# Mutating a minibinder against acyl-CoA thioesterase YbgC

The target was acyl-CoA thioesterase YbgC: MSDAMPANAGNPFQWPVRVYWEDTDAGGVVYHASYLRFMERARSEWLRAMGINQSLVKESTGLAFLVREMQIDFLRAALLDDELSVSVEIKERRAASILFAQTIRRADGAELIRAKVRVACVDIHRMRPVQIPADLIPGLPPKN

The starting binder was: MKEGESLELEKEGKKITVRFEDGVVHVKIKGAFDLKTLETFIEELVKKFNLDPVGSMSLKAFN

Computed backbone of the complex, before any changes:
């Protein structure tokens, strides 16, 4: 049995990020908001690794996933040139939403960000939550 | 930023409530928003309150 898609205690999906000037203030300290972008990219690449193309899903179904809640602990600042790893782990699945746990670590192992992110499945034309279609994302845990 | 302090902002028809409680910046936003809008707002918040790079934030969107 393969652990390649779902997270486990030691090895959730990881996505690499290098910090560039655009991510930081003039002193080379990463903006608070830049971490949100890093985490969104990791979630997008998690979907891509599962064979899901978000633009095609939006085009074919009219559905998108939008952030509805986020709790984020900024534990240590990242700096210009840092090599980061952004994790993605599903903690909970509901009928219309998914709760992710994400952490950002520097290459030396330091934990910089710890977050919980809830995304809702939304009909983009009405901008309201809808149920996640049963086979849209393979490997999702059973809904609560 | 003072413990227990709260602030309401309204910008372009969006009601935003900010509350500082137990070392956490709590943000509630009425209406839908995308990631770009959220990033812009967070940096405005950081600047307005001179937030430390270390801290905690809780954000919720509601309709």
């Amino acid at each position: 049995m393969s652990d390649a898609m779902p997270a486990n205690a030691g090895n959730p999906f990881q996505w690499p990020v290098r910090v560039y000037w655009e991510d930081t203030d003039a002193g080379g300290v990463v903006y608070h908001a830049s971490y949100l972008r890093f985490m969104e990219r990791a979630r997008s690449e998690w979907l891509r690794a599962m064979g899901i193309n978000q633009s095609l899903v939006k085009e074919s179904t009219g559905l998108a996933f939008l952030v509805r809640e986020m709790q984020i602990d900024f534990l240590r600042a990242a700096l210009l040139d840092d090599e980061l790893s952004v994790s993605v782990e599903i903690k909970e699945r509901r009928a219309a939403s998914i709760l992710f746990a994400q952490t950002i670590r520097r290459a030396d192992g330091a934990e910089l960000i710890r977050a919980k992110v809830r995304v809702a499945c939304v009909d983009i034309h009405r901008m309201r939550p809808v149920q996640i279609p049963a086979d849209l994302i393979p490997g999702l845990p059973p809904k609560n | 930023m003072k413990e227990g302090e709260s602030l309401e902002l309204e910008k372009e028809g969006k009601k935003i409530t900010v509350r500082f409680e137990d070392g956490v910046v709590h943000v509630k936003i009425k209406g839908a928003f995308d990631l770009k809008t959220l990033e812009t707002f967070i940096e405005e918040l950081v600047k307005k309150f001179n937030l430390d790079p270390v801290g905690s934030m809780s954000l919720k969107a509601f309709n």

Nothing here was measured in a lab; all structures and binding effects are computational predictions.

Round 1. The binder received E39->D and S56->N. Its helix residue E39 had touched target A33 and formed a salt bridge with R37, while strand residue S56 hydrogen-bonded to target D73. Versus the starting design, the variant was predicted to bind far worse. D39 kept the salt bridge, but N56 found no steady partner, and the binder shifted until its V25 paired with the backbone of target F74. Retaining the charge at 39 was evidently not enough.

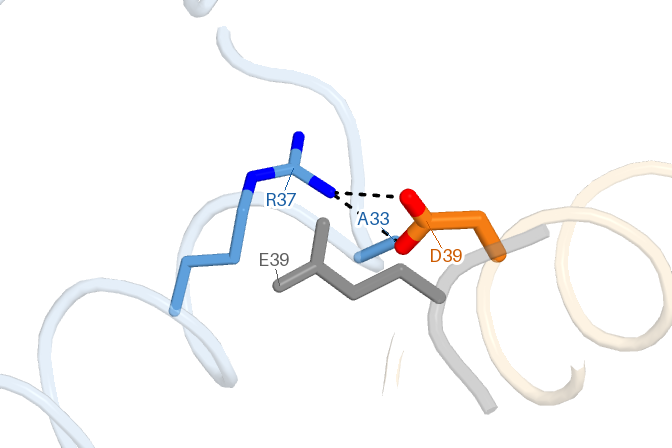
E39->D beside target A33 and R37, with the old side chain in gray, the new one in orange and the target in blue. Throughout, dashed lines are the polar contacts of just the one model drawn; some don't hold up in repeat predictions, and the text doesn't count them.

Round 2. Next came E39->W, P53->G, L59->M and A61->V. Loop residue P53 had only grazed the target, while L59 and A61 paired with the backbones of target M70 and R68. Incorporating these mutations was predicted to reduce affinity sharply. Both pairings survived and W39 lay against target A33, L36 and R37, but the salt bridge vanished, as did binder D52's hydrogen bond to target H32. Lost charge pairing and a floppier glycine loop may both have hurt.

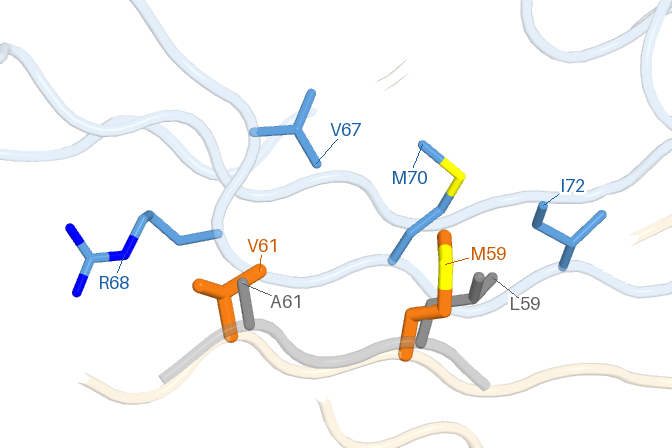
L59->M and A61->V with target V67, R68, M70 and I72.

Round 3. This round combined E39->I, V46->I and V54->Q. Besides E39's salt bridge, the old contacts were V46 against target H32 and V54 against target L75. Predicted binding after these mutations fell steeply. I46 still met H32, but I39 could offer R37 no charge, Q54 held nothing steadily, and the binder slid. Removing a charge pair and a hydrophobic contact together probably loosened the original fit.

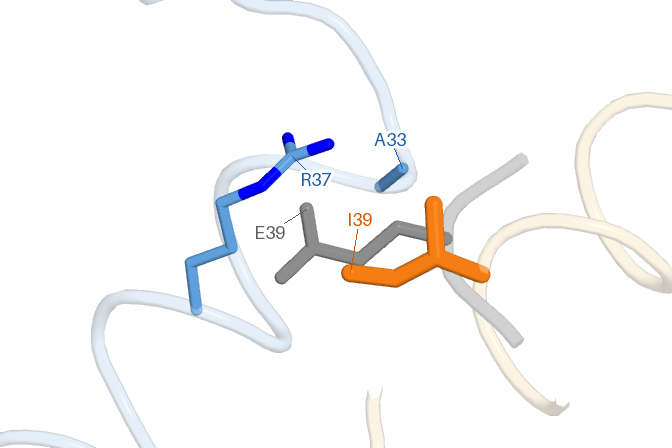
E39->I with target A33 and R37.

Round 4. The mutations were A32->D, E43->N, S56->Y and M57->Y. Binder A32 had brushed target M127, and E43 had rested on target Y31 and A33 while hydrogen-bonding to the H32 and A33 backbone. S56 had bonded to target D73, and M57 had paired with I72 and touched F74. This binder greatly underperformed the current lead in the predictions. D32 gained a salt bridge to target R68, but the binder moved and lost its strand pairing with F74, I72 and M70, which likely outweighed the gain.

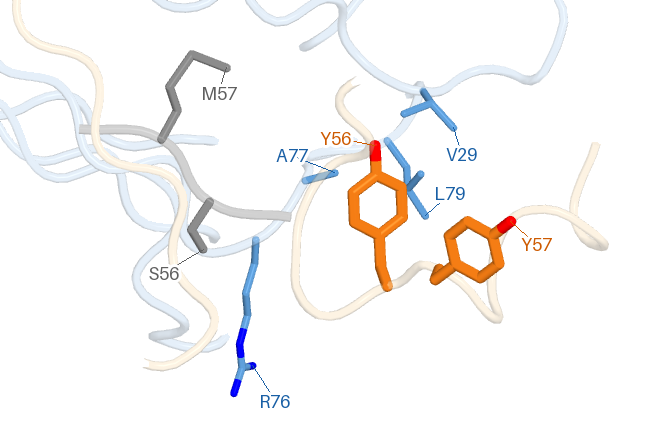
M57->Y and S56->Y near target V29, R76, A77 and L79, with the old binder laid onto the new pose.

Round 5. The binder took I42->Y, G55->F and L59->W. I42 had nestled against target A33 and L36, while G55 and L59 paired with target F74 and M70. The computed verdict was destabilizing for binding. The binder docked differently, with Y42 hydrogen-bonding to target H32 and neither F55 nor W59 in steady contact. The large rings may not have fitted where the two strands met.

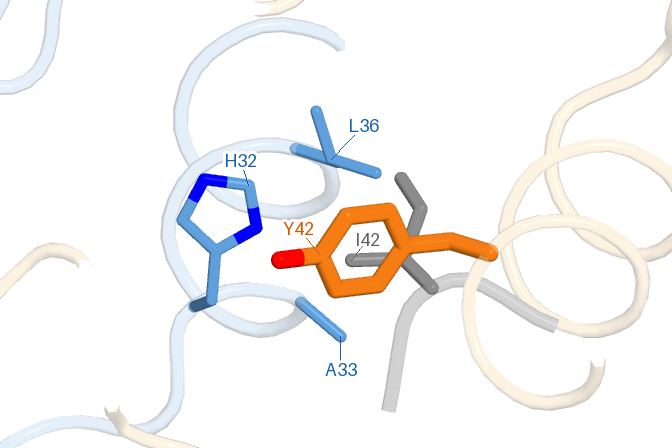
I42->Y with target H32, A33 and L36.

Round 6. T17->E, E43->A and S56->E went in together. T17 had no steady target contact, whereas E43 bonded to the target's H32 and A33 backbone and S56 to D73. Against the current lead, the predicted advantage went to the lead by a wide margin. None of the new residues engaged the target, and the binder shifted. Alanine could not replace the side-chain hydrogen bonds, and E56 may have been repelled by the similarly charged D73.

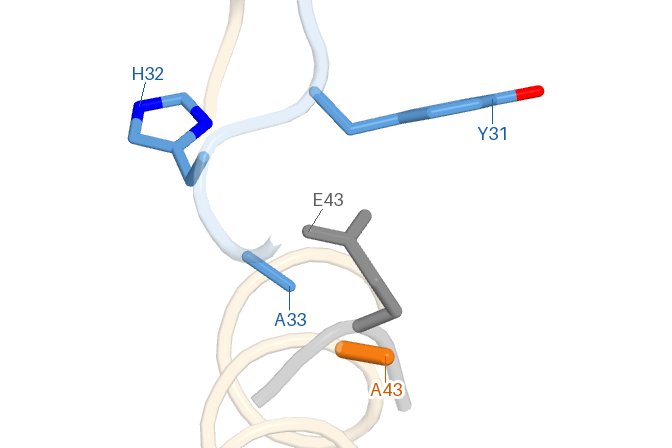
E43->A with target Y31, H32 and A33.

Round 7. This round paired E43->S with V54->T. E43 had gripped the target's Y31 to A33 stretch, and V54 had leaned on target L75. Versus the current lead, the variant was predicted to bind about equally well, and it was not kept. S43 only skimmed target A33, while T54 settled against F74. Either E43's hydrogen bonds were dispensable here or the threonine made up for them.

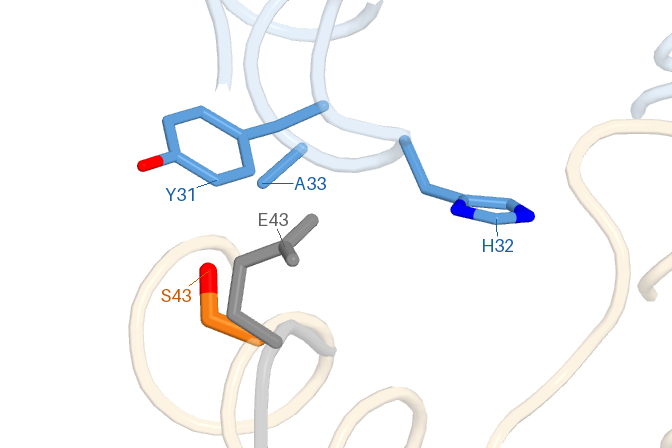
E43->S with target Y31, H32 and A33.

Round 8. E43->L came with L59->Y, replacing the glutamate beside target H32 and the leucine lying on target M70. Incorporating them was expected to lower affinity greatly. Neither new residue made steady contact, and the displaced binder lost its bonds to target H32, D73 and F74. Leucine's side chain cannot hydrogen-bond, and tyrosine's hydroxyl may have suited the greasy surroundings of M70 poorly.

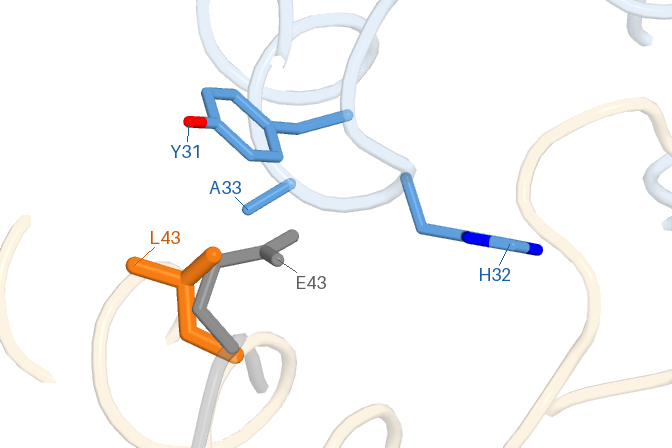
E43->L with target Y31, H32 and A33.

Round 9. The mutations were E39->L, S56->V and S58->L. E39 and S56 had made polar contacts with target R37 and D73, while S58 barely reached target M70 and Q71. Modelled binding afterward was much weaker. L39 touched target A33, L36 and R37, but the binder shifted, carrying L58 over to target V29. Hydrophobic side chains seemed poor substitutes opposite charged target residues.

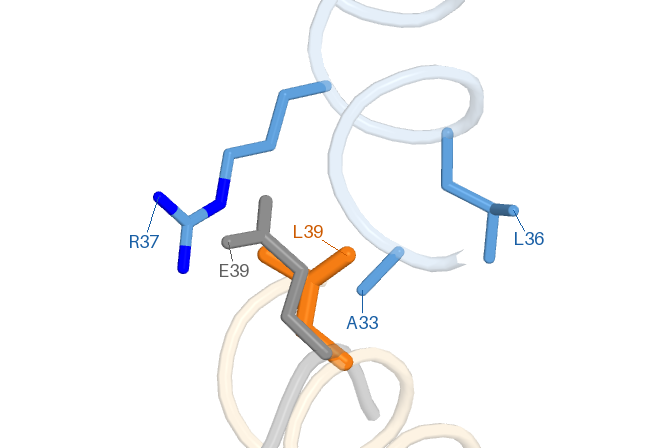
E39->L with target A33, L36 and R37.

Round 10. A32->S, E39->L, E43->A and M57->F were combined. A32 had sat near target M127, the glutamates had held target R37 and the H32 and A33 backbone, and M57 had paired with target I72. This binder fell far short of the current lead in predicted binding. S32 and F57 only grazed the target, and the I72 pairing disappeared along with both glutamates' polar contacts. Weakening helix and strand at once probably cost too much.

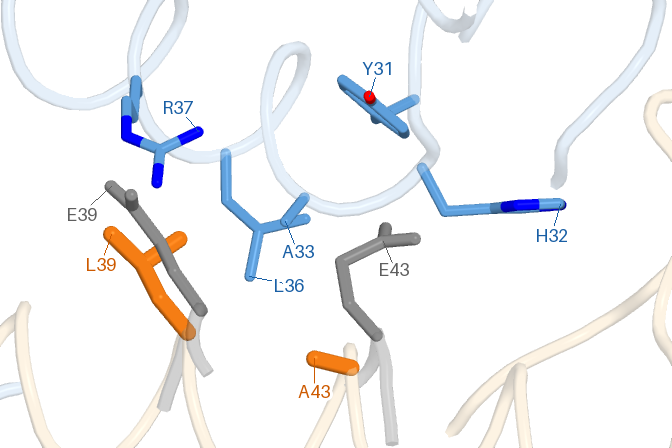
E39->L and E43->A with target Y31, H32, A33, L36 and R37.

Round 11. V54->T was joined by L59->F. V54 had touched target L75, and L59 had met target M70 through both backbone and side chain. The computed verdict was stabilizing for binding, and this became the current lead. T54 touched target F74 as well as L75, F59 kept its hold on M70, and binder F33 and K60 gained contacts with target R68 and E69. Aromatic rings often sit well against methionine, a plausible benefit, though F59 was not tested alone.

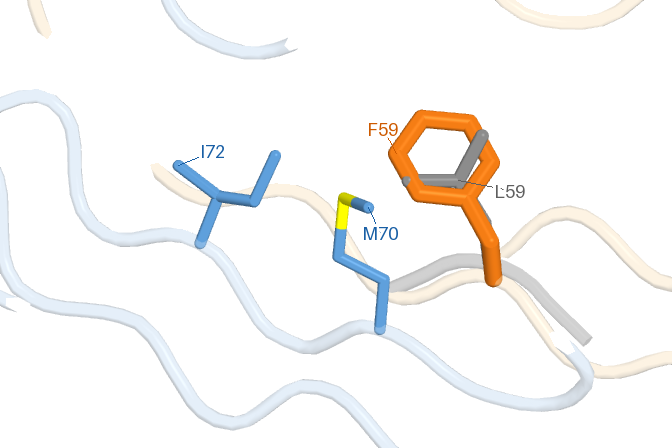
L59->F with target M70 and I72.

Round 12. The new lead received E43->S, F59->H and K60->R. E43 had bonded to the target's H32 and A33 backbone, F59 had covered target M70, and K60 had rested on target E69. In this comparison, the predicted advantage lay heavily with the current lead. H59 lost M70, R60 drifted toward target D25 and V29, and the binder shifted. Since E43->S had been tolerated in round 7, suspicion fell on the strand mutations, particularly the polar histidine.

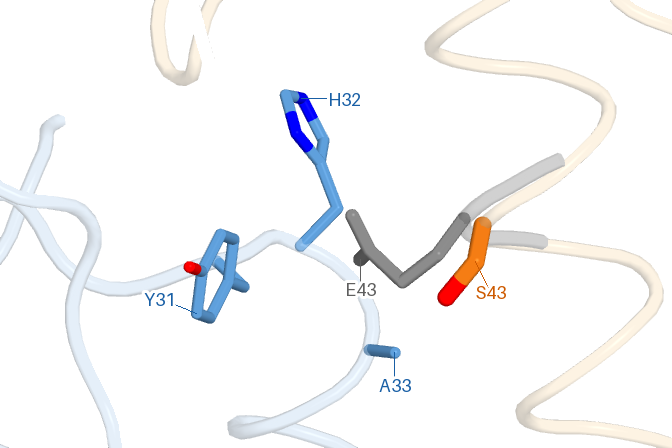
E43->S on the lead from round 11, with target Y31, H32 and A33.

Round 13. Next were L35->D, P53->Y and M57->Y. Binder L35 had touched target L36 and E40, P53 had skimmed target H32, F74 and A77, and M57 had lain against H32 and F74. Versus the current lead, the variant was predicted to bind better, and all three mutations were carried forward. D35 formed a salt bridge with target R43, and Y57 kept the pairing with target I72. Y53 reached target V29, H32 and A77 and hydrogen-bonded to V30, H32 and Y35. The added charge pair and better-filled loop site could both have helped.

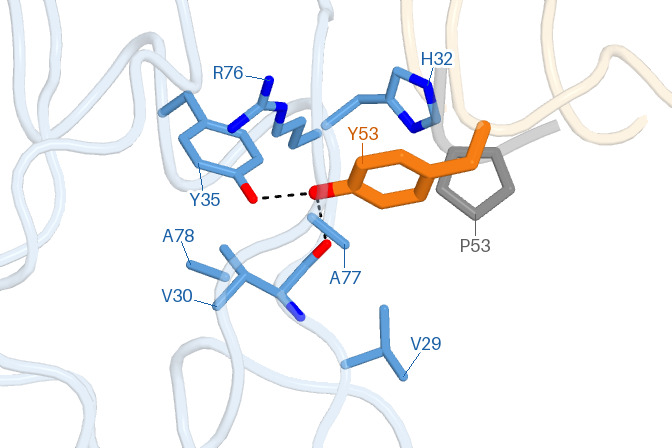
P53->Y with target V29, V30, H32, Y35, R76, A77 and A78.

Round 14. F59->I and K60->P altered neighboring strand residues that had contacted target M70 and E69. Incorporating them was predicted to cut affinity severely. Both positions lost steady contact, and the shifted binder paired its V25 and V27 with target F74 and I72. Proline lacks a backbone NH and distorts strands, making it a likely culprit, although the loss of the ring may also have mattered.

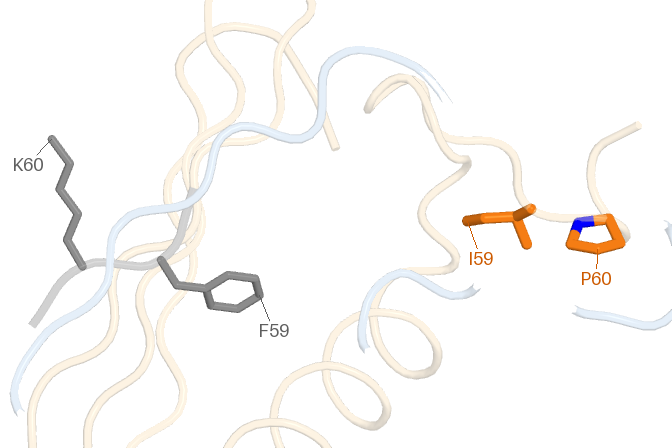
F59->I and K60->P, with the old binder laid onto the new pose and no target residue close enough to draw.

Round 15. This round brought K11->I, A32->L, F33->V and S56->K. K11 had no steady target contact, and A32 barely reached target L66 and M127. F33 had paired with target V67 and touched R68, and S56 had bonded to target D73. Predicted binding after these mutations improved, and all four entered the current lead. L32 settled against target L66, V122 and M127, probably filling a hydrophobic patch that alanine had left open. V33 kept the V67 pairing, and I11 made no steady contact. K56 lay against the oppositely charged D73, showing that serine's hydrogen bond was replaceable.

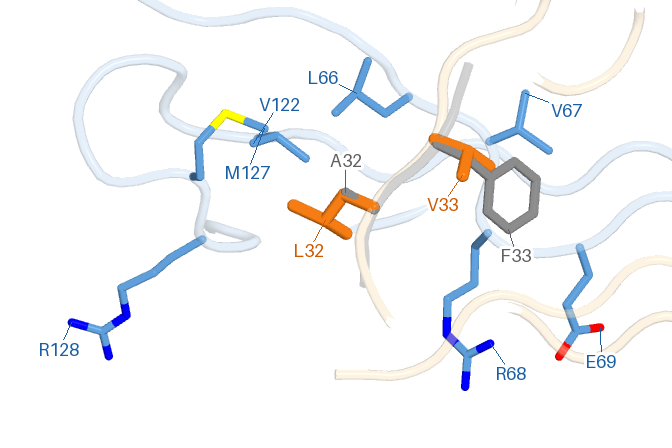
F33->V and A32->L with target L66, V67, R68, E69, V122, M127 and R128.

Round 16. The mutations were D52->Y, Y57->A and S58->F. D52's backbone had bonded to target H32, Y57 had paired with target I72 and covered H32 and F74, and S58 had hardly touched the target. This binder badly underperformed the current lead in predicted binding. None of the replacements made steady contact, and binder Y53 lost a hydrogen bond to target D25. Removing the ring at 57 may have helped unseat the adjoining loop.

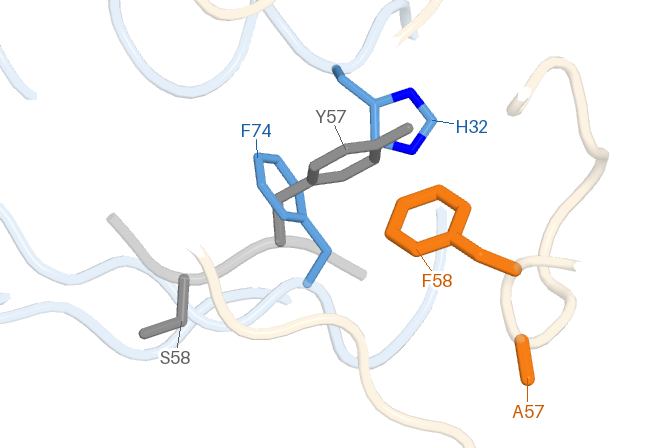
Y57->A and S58->F near target H32 and F74, with the old binder laid onto the new pose.

The best design came from round 15 and included the mutations from rounds 11 and 13. It had a confidently modelled interface and was predicted to bind far better than the start: MKEGESLELEIEGKKITVRFEDGVVHVKIKGLVDDKTLETFIEELVKKFNLDYTGKYSFKAFN

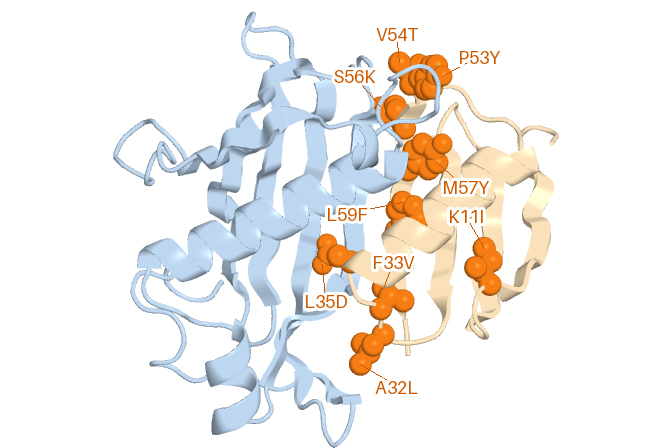
The final complex, with the target in pale blue, the binder in pale orange and side chains that differ from the start as orange spheres.

Mutations always came in groups, so what this target wants at any one position remains an inference. Above all, the predictions favored an intact binder strand, with G55, Y57, F59 and A61 paired to the backbones of target F74, I72, M70 and R68. They favored tyrosine or methionine at 57, phenylalanine at 59, and lysine or serine at 56, opposite target D73.

On the binder's helix, they favored acidic residues at 35 and 39 facing target R43 and R37, with hydrophobic L38, I42 and V46 alongside. E43 bonded to the target backbone, though serine was tolerated once. In the loops, the favored design placed leucine at 32 against target L66, V122 and M127, paired V33 with target V67, and set Y53 and T54 near target H32 and F74.

The predictions disfavored variants that replaced E39, put proline or an acidic residue in the pairing strand, added bulk at 55 or 58, shrank 57 to alanine, or placed a polar or oversized ring at 59. New contacts generally did not compensate when the original strand pairing was lost.